# Side-chain swaps in a minibinder against a Bacillales NUDIX hydrolase

The target is a NUDIX hydrolase from Bacillales.

Target sequence: MSHNLASGIVIVENEKILLVKDKHGWTLPKGSIEKGESFKETALREGNEETGFDFLIDGVAFITEYKTREYGQYLQVYYSGNILSKTNNIDPDDVIEIKFVPIIEVREYIKFRAWIIPLEYWLEQKKLRYHSFDLDVEGFEI

Starting binder: STPDAARKKERRAAMAEVIVEVFNKKLTDAQKEELRKIAAASKTKLEFDDGAEKYLKDIGLGNDAKPLKYLFHHVF

Folding the sequences together gives this model.
């Protein structure tokens, strides 16, 4: 068994955080690592594909590792950064909607335990932290 | 562009293979091939997500909704 690897990006502007919506709900811009990519390259590519923005990464916000007994193990790295260029091209083929959400409301949008707990810790502390979850024990959502 | 479309099609094929691996003991060879066909026929990630989820539901694996949501939403 191998880990499924993904990365994404945390963008905060004017006390709002950039989120994207797919069929199953809201998430940070993120996606799976492709052959030959680093975590950082994945975050930049997936962020661009999902939002149409180009980003400058300034560090790692958090690392989240989570597992289920039946559906495998996952390791994800989320970077902090800023938008380098803003476009009005908001029609990526993998995402329904893009939104800047007030930080104080983020818990209303993201319920997945392995994202919301690390994200809120970083938003409050601005400190890199590794987080680990057993979703069979702790549950998928807060 | 054509290279971008080909890359995204390859990604959807890889997504199908993750599902095949996760449900390996619960799927027949014909069912695994059907998931691969759904990936090949899908034009977007959203279209594949819908088609694969519907198919898994139709064959009796839809009652694992949280794990399926987990795969489609939180990984891909």
């Amino acid at each position: 068994m191998s880990h499924n690897l993904a990365s994404g990006i945390v963008i905060v502007e004017n006390e709002k955080i950039l989120l994207v919506k797919d069929k199953h709900g809201w998430t940070l811009p993120k996606g799976s690592i492709e052959k030959g990519e680093s975590f950082k390259e994945t975050a930049l590519r997936e962020g661009n594909e999902e939002t149409g923005f180009d980003f400058l990464i300034d560090g790692v916000a958090f690392i989240t590792e989570y597992k289920t007994r039946e559906y495998g193990q996952y390791l994800q790295v989320y970077y902090s950064g800023n938008i380098l260029s803003k476009t009005n091209n908001i029609d990526p083929d993998d995402v329904i909607e893009i939104k800047f959400v007030p930080i104080i409301e983020v818990r209303e949008y993201i319920k997945f335990r392995a994202w919301i707990i690390p994200l809120e810790y970083w938003l409050e502390q601005k400190k890199l932290r590794y987080h680990s979850f057993d979703l069979d024990v702790e549950g998928f959502e807060i | 562009s054509t290279p971008d479309a080909a890359r995204k099609k390859e990604r959807r094929a890889a997504m199908a293979e993750v599902i095949v691996e996760v449900f390996n003991k619960k799927l027949t060879d014909a069912q695994k091939e059907e998931l691969r066909k759904i990936a090949a026929a899908s034009k977007t990630k959203l279209e594949f997500d819908d088609g694969a989820e519907k198919y898994l539901k139709d064959i009796g694996l839809g009652n694992d909704a949280k794990p399926l949501k987990y795969l489609f939403h939180h990984v891909f």

Every structure and outcome here comes from a prediction model, and none has been tested by experiment.

## Glutamate in place of His74

The first variant puts glutamate in place of His74, in the binder's fourth helix. The model cannot confidently place the starting design on the target, so the histidine's partners are unknown. Predicted affinity decreases. The variant's placement is also uncertain, leaving no contacts to explain the loss, and the starting design remains the current lead.

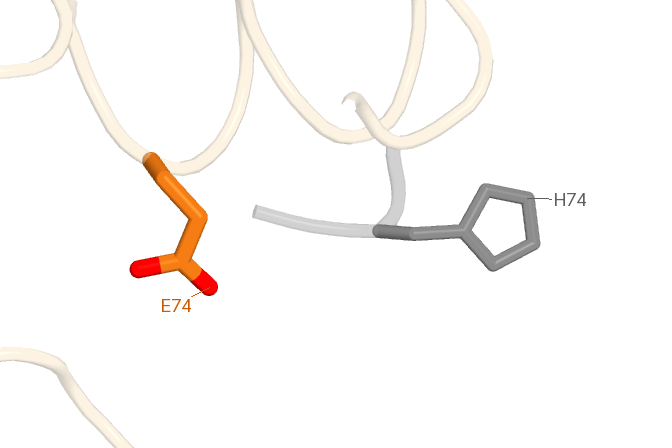
Glutamate (orange) in place of His74 (gray), with the old binder overlaid on the new pose; target residues, blue in close-ups, are too distant to draw. Each close-up shows one of several predicted models, with close polar atoms joined by dashes; the text goes by what most predictions agree on, which may be fewer bonds.

## Leucine in place of Arg11

Leucine replaces the binder's Arg11, a helix 1 residue with no reliable contacts. The modelled interaction is about the same, and the swap is not kept. With no trustworthy pose, this says little about the value of the positive charge.

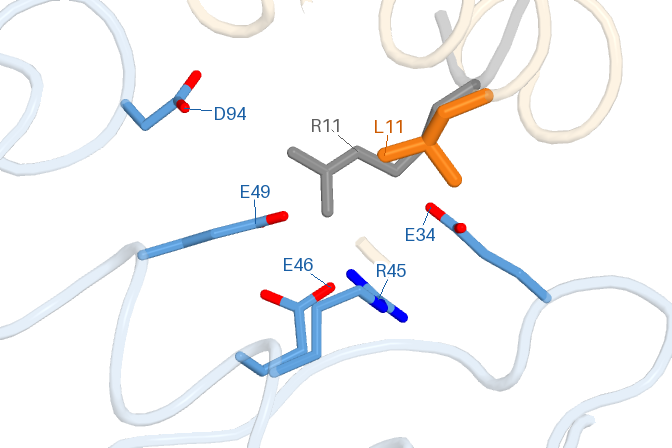
Leucine in place of Arg11, with target Glu34, Arg45, Glu46, Glu49 and Asp94.

## Leucines in place of Glu53 and His74

Two polar binder residues, Glu53 in helix 3 and His74, become leucine; neither has known partners. This variant is less likely to bind, by the model, and is dropped. Its pose is unresolved, and the two swaps cannot be judged separately.

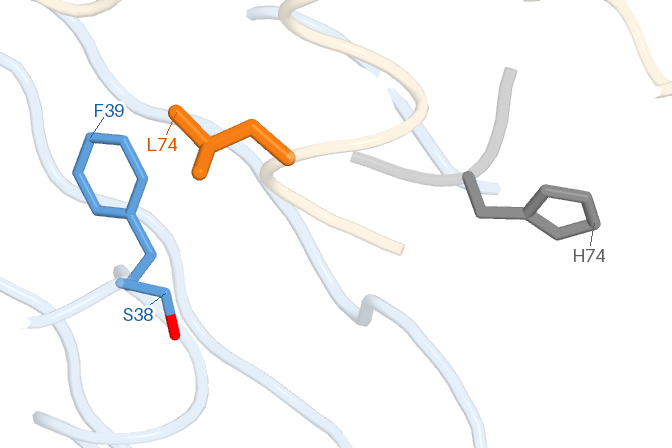
Leucine in place of His74 near target Ser38 and Phe39, with the old binder overlaid on the new pose.

## Proline in place of Leu71

Proline goes into binder helix 4 in place of Leu71, whose contacts are undetermined. The swap is predicted to diminish binding and is set aside. No dependable pose emerges, but proline lacks a backbone amide hydrogen and may disrupt the helix.

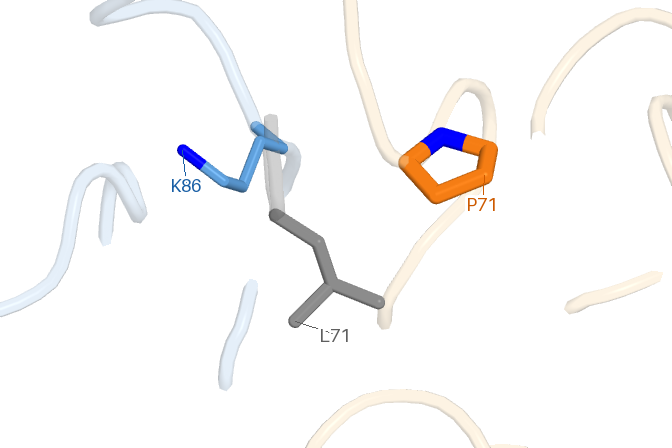
Proline in place of Leu71 near target Lys86, with the old binder superimposed.

## Aspartate in place of Phe23, valine in place of Tyr70

The binder gives up two aromatic rings with unknown partners: Phe23 in helix 1 becomes aspartate, and Tyr70 in helix 4 becomes valine. The modelled interaction gets weaker, so the current lead stands. The pose is too uncertain to show which swap matters.

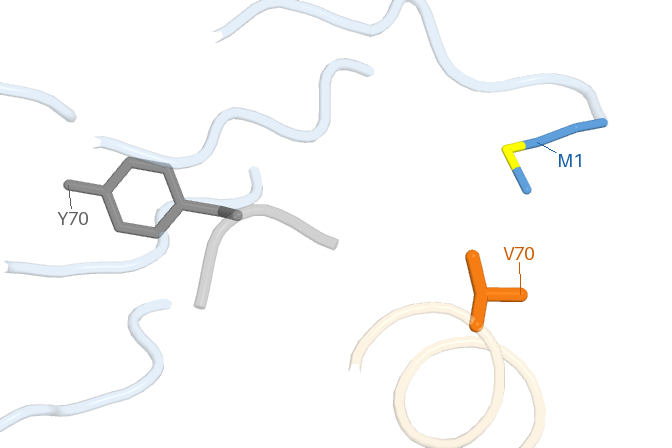
Valine in place of Tyr70 near target Met1, with the old binder superimposed.

## Threonine in place of His73

Threonine replaces His73 in binder helix 4, where no contacts can be assigned. Predicted affinity falls, and histidine stays. There is no reliable interface to inspect, though a beta-branched side chain may suit the helix poorly.

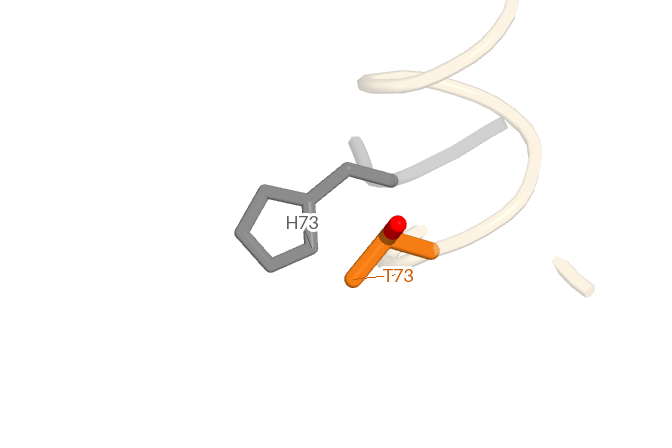
Threonine in place of His73, with the old binder superimposed and no target residue in range.

## Serine in place of Asp50

Serine removes the charge of Asp50 in binder helix 3, another residue without established partners. Predicted binding is essentially unchanged, and aspartate is retained. The pose remains doubtful and offers no explanation.

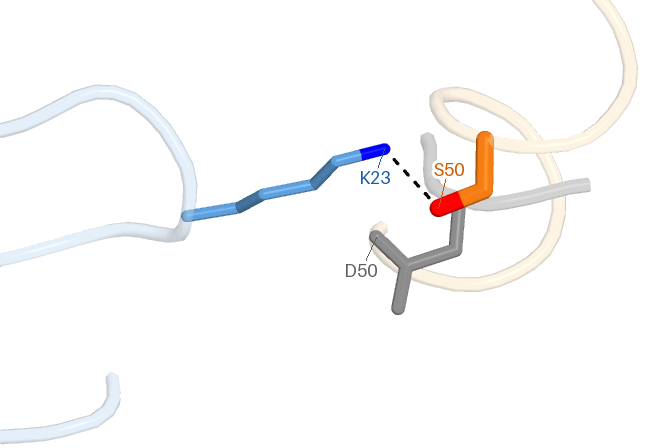
Serine in place of Asp50, with target Lys23.

## Leucine in place of Val75

The larger leucine takes over from Val75 in binder helix 4, whose target neighbours are unknown. By the model, the variant is less likely to bind, so it is discarded. The extra bulk may fit badly, but no dependable pose supports that guess.

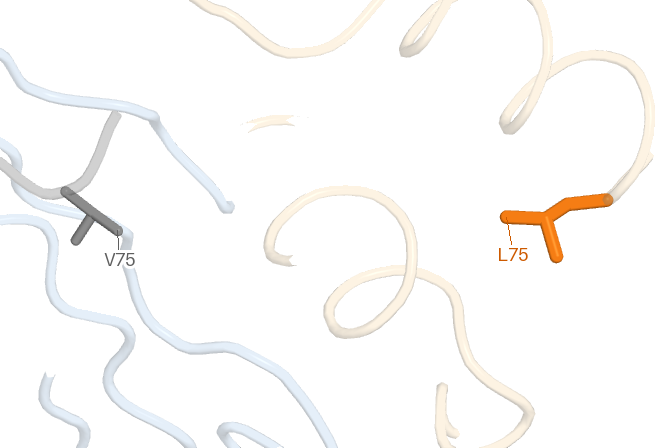
Leucine in place of Val75, with the old binder superimposed and no target residue nearby.

## Tryptophan in place of Phe23

Tryptophan enlarges the ring at the binder's Phe23, which has no assignable contacts. The modelled interaction weakens, and phenylalanine stays. Placement is again uncertain, so the cause is unclear.

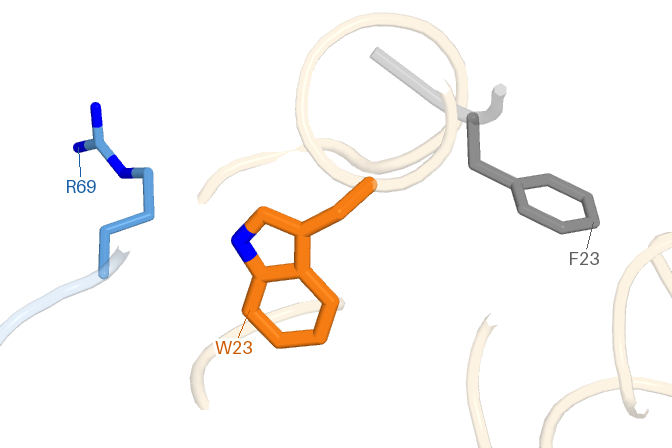
Tryptophan in place of Phe23 near target Arg69, with the old binder superimposed.

## Glutamine in place of His73

Glutamine, polar and flexible, replaces the binder's His73, whose partners are undetermined. Predicted affinity decreases, and the swap is dropped. No contacts can be trusted, but since glutamine suits helices and fares poorly like threonine, histidine's ring may itself matter.

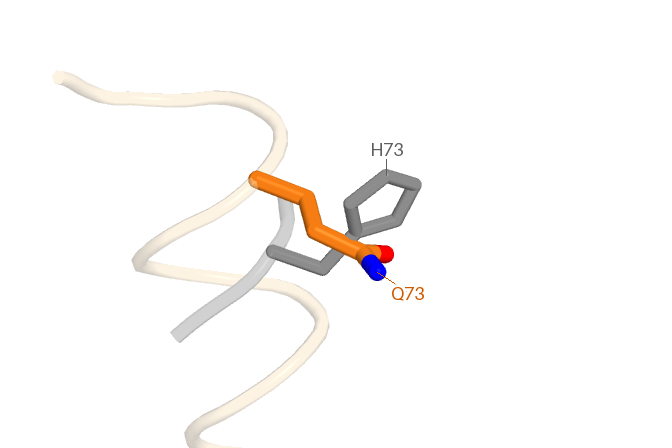
Glutamine in place of His73, with the old binder superimposed and no target residue close enough to draw.

## Phenylalanine in place of Tyr70

Phenylalanine removes the hydroxyl from the binder's Tyr70, whose contacts are unknown. The modelled interaction gets far stronger, and this variant becomes the current lead.

The binder now has a confident pose, with Phe70 nestled against target Tyr66, Tyr71, Tyr74, Phe112 and Phe140. This aromatic pocket probably favors a nonpolar ring, whereas tyrosine's hydroxyl may crowd it or be buried without a hydrogen-bond partner.

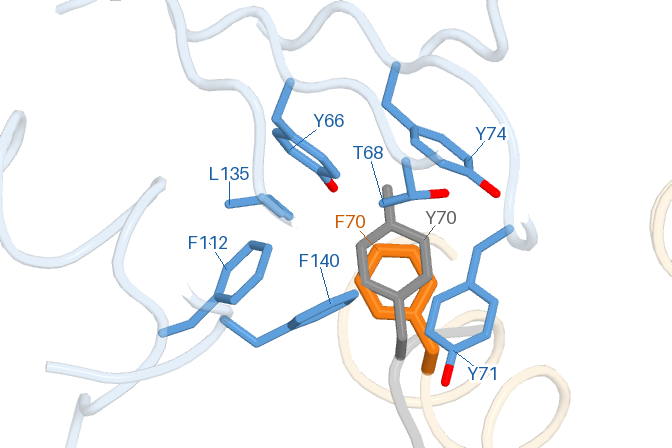
Phenylalanine in place of Tyr70, with target residues including Tyr66, Tyr71, Tyr74, Phe112 and Phe140.

## Lysine in place of Arg11, asparagine in place of Leu46

The binder's Arg11 becomes lysine, and Leu46 in helix 3 becomes asparagine. The arginine forms salt bridges with target Glu34, Glu46, Glu49 and Asp93, close to the like-charged Arg45; the leucine rests against target Lys23. Predicted affinity increases, and both swaps join the current lead.

Lys11 keeps the bridges to Glu34 and Glu46, stays near Arg45, and adds a hydrogen bond to the backbone of target Ser32. Asn46 hydrogen-bonds to the backbone of target Asp93. These bonds may outweigh the lost salt bridges, including those from binder Asp49 and Glu53 to target Lys23, but neither swap can be credited alone.

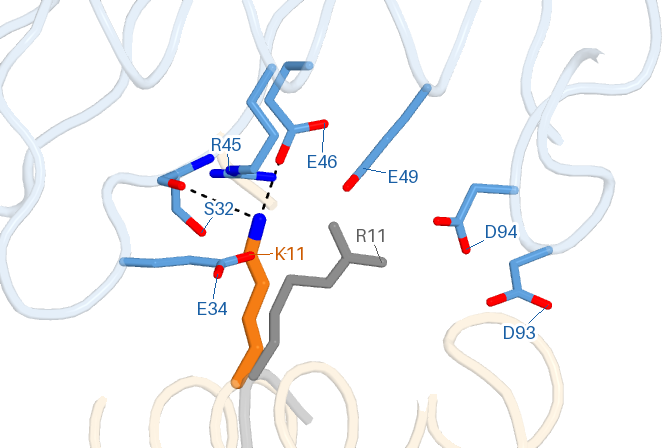
Lysine in place of Arg11, with target residues including Ser32, Glu34, Arg45 and Glu46.

## Phenylalanine in place of His73, leucine in place of Phe76

This variant puts phenylalanine at the binder's His73 and leucine at its terminal Phe76. In the current lead, His73 hydrogen-bonds to target Asp22 and lies against target His24, Gly25, Trp26 and Thr27. Phe76 only grazes target Lys30, Gly31, Ser32 and Glu46. The pair is predicted to diminish binding sharply and is not kept.

Phe73 retains much of the packing and reaches target Trp115, but cannot hydrogen-bond to Asp22, while Leu76 just brushes Ser32. Losing that bond is a plausible cause, though the second swap may contribute.

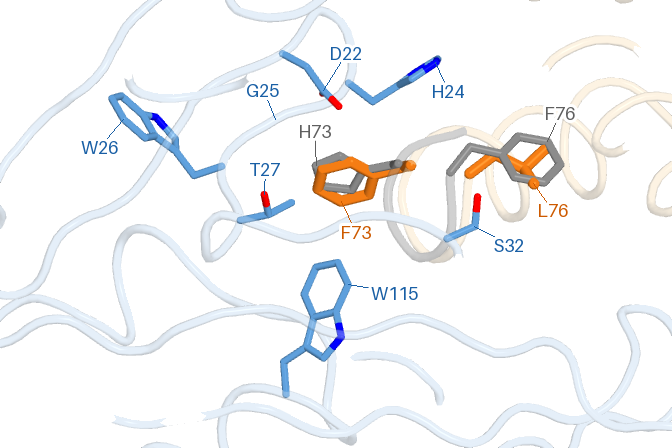
Phenylalanine in place of His73 and leucine in place of Phe76, with target residues including Asp22, His24, Trp26, Ser32 and Trp115.

## Tyrosine in place of Lys66, arginine in place of His73

In binder helix 4, tyrosine replaces Lys66, which leans on target Tyr71, and arginine replaces His73, the partner of target Asp22. The variant is much less likely to bind, by the model, and the current lead holds.

Tyr66 touches target Tyr71 and Phe140. Arg73 hydrogen-bonds to the backbone of target His24 but loses Asp22 and the packing along Gly25 to Thr27. Arginine may be too long for histidine's niche, although the two swaps' effects cannot be separated.

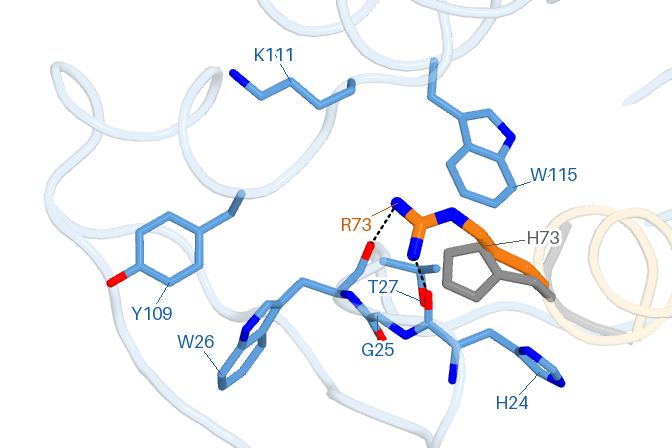
Arginine in place of His73, with target residues including His24, Gly25, Trp26, Thr27 and Trp115.

## Methionine in place of Lys69

Methionine replaces Lys69 in binder helix 4, which sits against target His24. Predicted affinity drops steeply, so lysine stays.

Met69 makes no lasting target contact. Elsewhere, some new packing appears, but binder Lys11 loses its hydrogen bond to target Ser32. The lysine at 69 may therefore help seat the binder as a whole.

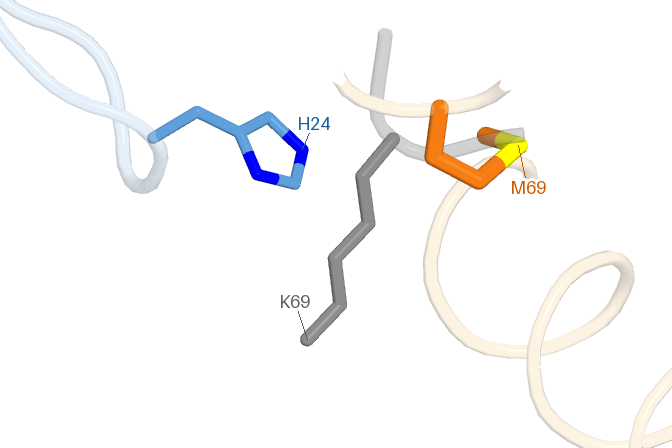
Methionine in place of Lys69, with target His24.

## Leucine in place of Asp64

Leucine replaces Asp64 in binder helix 4, which has no persistent contact with the target. The swap is predicted to boost binding and is carried into the current lead.

Leu64 itself only skims target Tyr71. However, binder Phe23 now meets that ring, and binder Lys66 moves from it to target Ile142. Exchanging a charge for a nonpolar group may help the surrounding side chains settle around Tyr71.

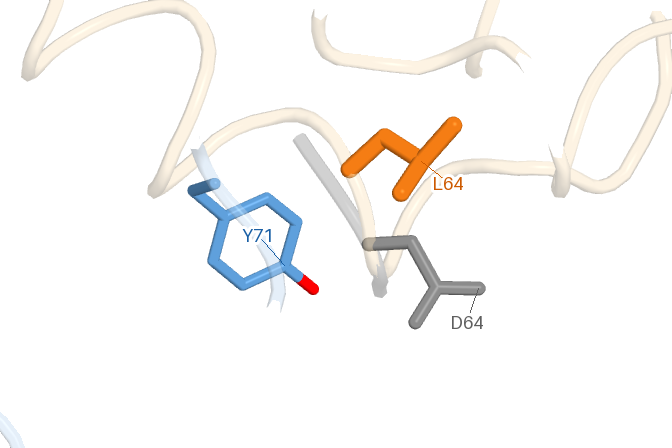
Leucine in place of Asp64, with target Tyr71.

## Methionine in place of Phe23

Methionine takes the place of the binder's Phe23, which now rests on target Tyr71. The modelled interaction hardly changes, and phenylalanine is retained. Met23 has no stable target contact, suggesting that this ring-to-ring packing contributes little.

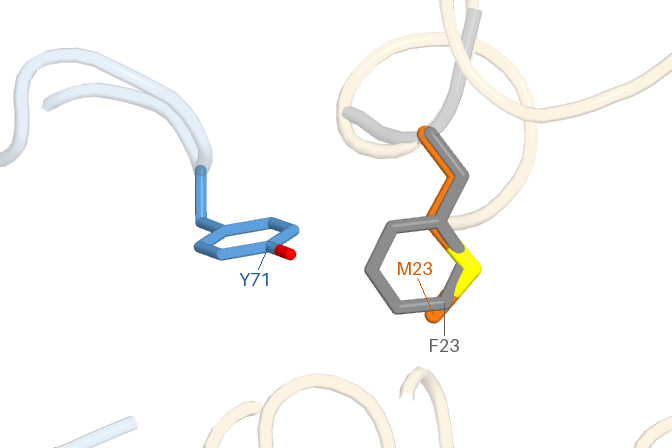
Methionine in place of Phe23, with target Tyr71.

## Valine in place of Phe70

Valine replaces the binder's Phe70, which in the current lead contacts target Tyr66, Tyr74, Phe112, Leu135 and Phe140. The modelled interaction gets much weaker, and the swap is rejected.

Val70 reaches only target Tyr71 and Phe140, and binder Lys11 loses its hold on target Ser32. Valine is hydrophobic but probably too small to fill the pocket.

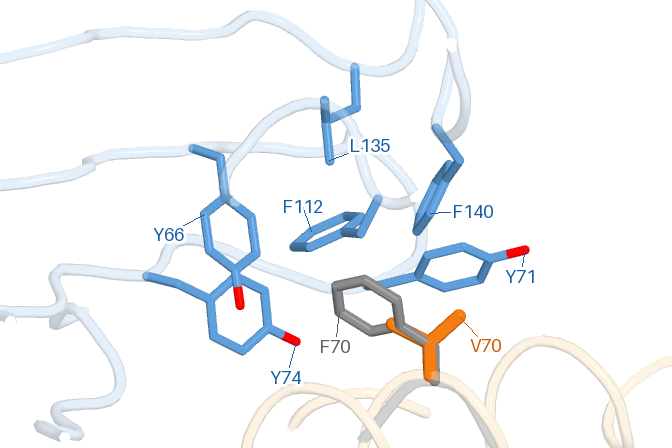
Valine in place of Phe70, with target Tyr66, Tyr71, Tyr74, Phe112, Leu135 and Phe140.

## The resulting design

The best design carries lysine in place of Arg11, asparagine in place of Leu46, leucine in place of Asp64 and phenylalanine in place of Tyr70. By the model, it is far more likely to bind than the start, and its interface is confidently predicted.

Final binder: STPDAARKKEKRAAMAEVIVEVFNKKLTDAQKEELRKIAAASKTKNEFDDGAEKYLKDIGLGNLAKPLKFLFHHVF

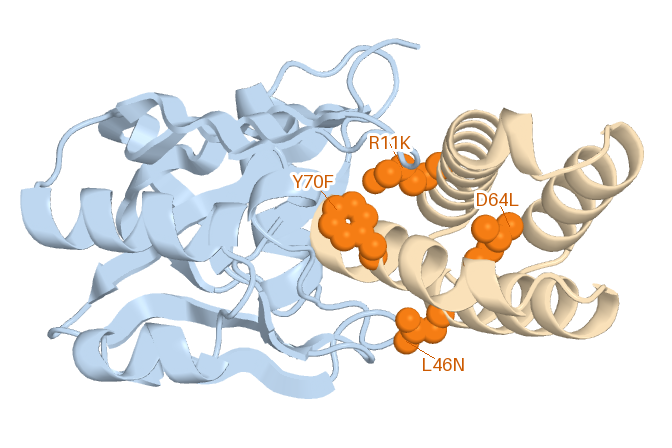
The whole final complex, with the target pale blue, the binder pale orange and side chains that differ from the start as orange spheres.

## What this target wants from a binder

The predictions favor an interface anchored by binder helix 4. Position 70 needs a large nonpolar ring for the target's aromatic pocket, with phenylalanine far ahead of tyrosine or valine. At 73 they favor histidine, which combines flat packing with a hydrogen bond to target Asp22, and at 69 lysine, beside target His24. Binder Leu71 and Val75, against target Tyr74, and binder His74, against target Phe112, Trp115 and Ile142, also appear worth preserving.

Around this core, the model favors binder Lys11 and Asn46 as a pair, both hydrogen-bonding to the target's backbone while the lysine also engages target Glu34 and Glu46. It prefers leucine to aspartate at binder position 64, and accepts phenylalanine or methionine at 23.

The predictions argue against proline within helix 4, methionine at 69, a hydroxyl or a small side chain at 70, and giving up either histidine at 73 or 74.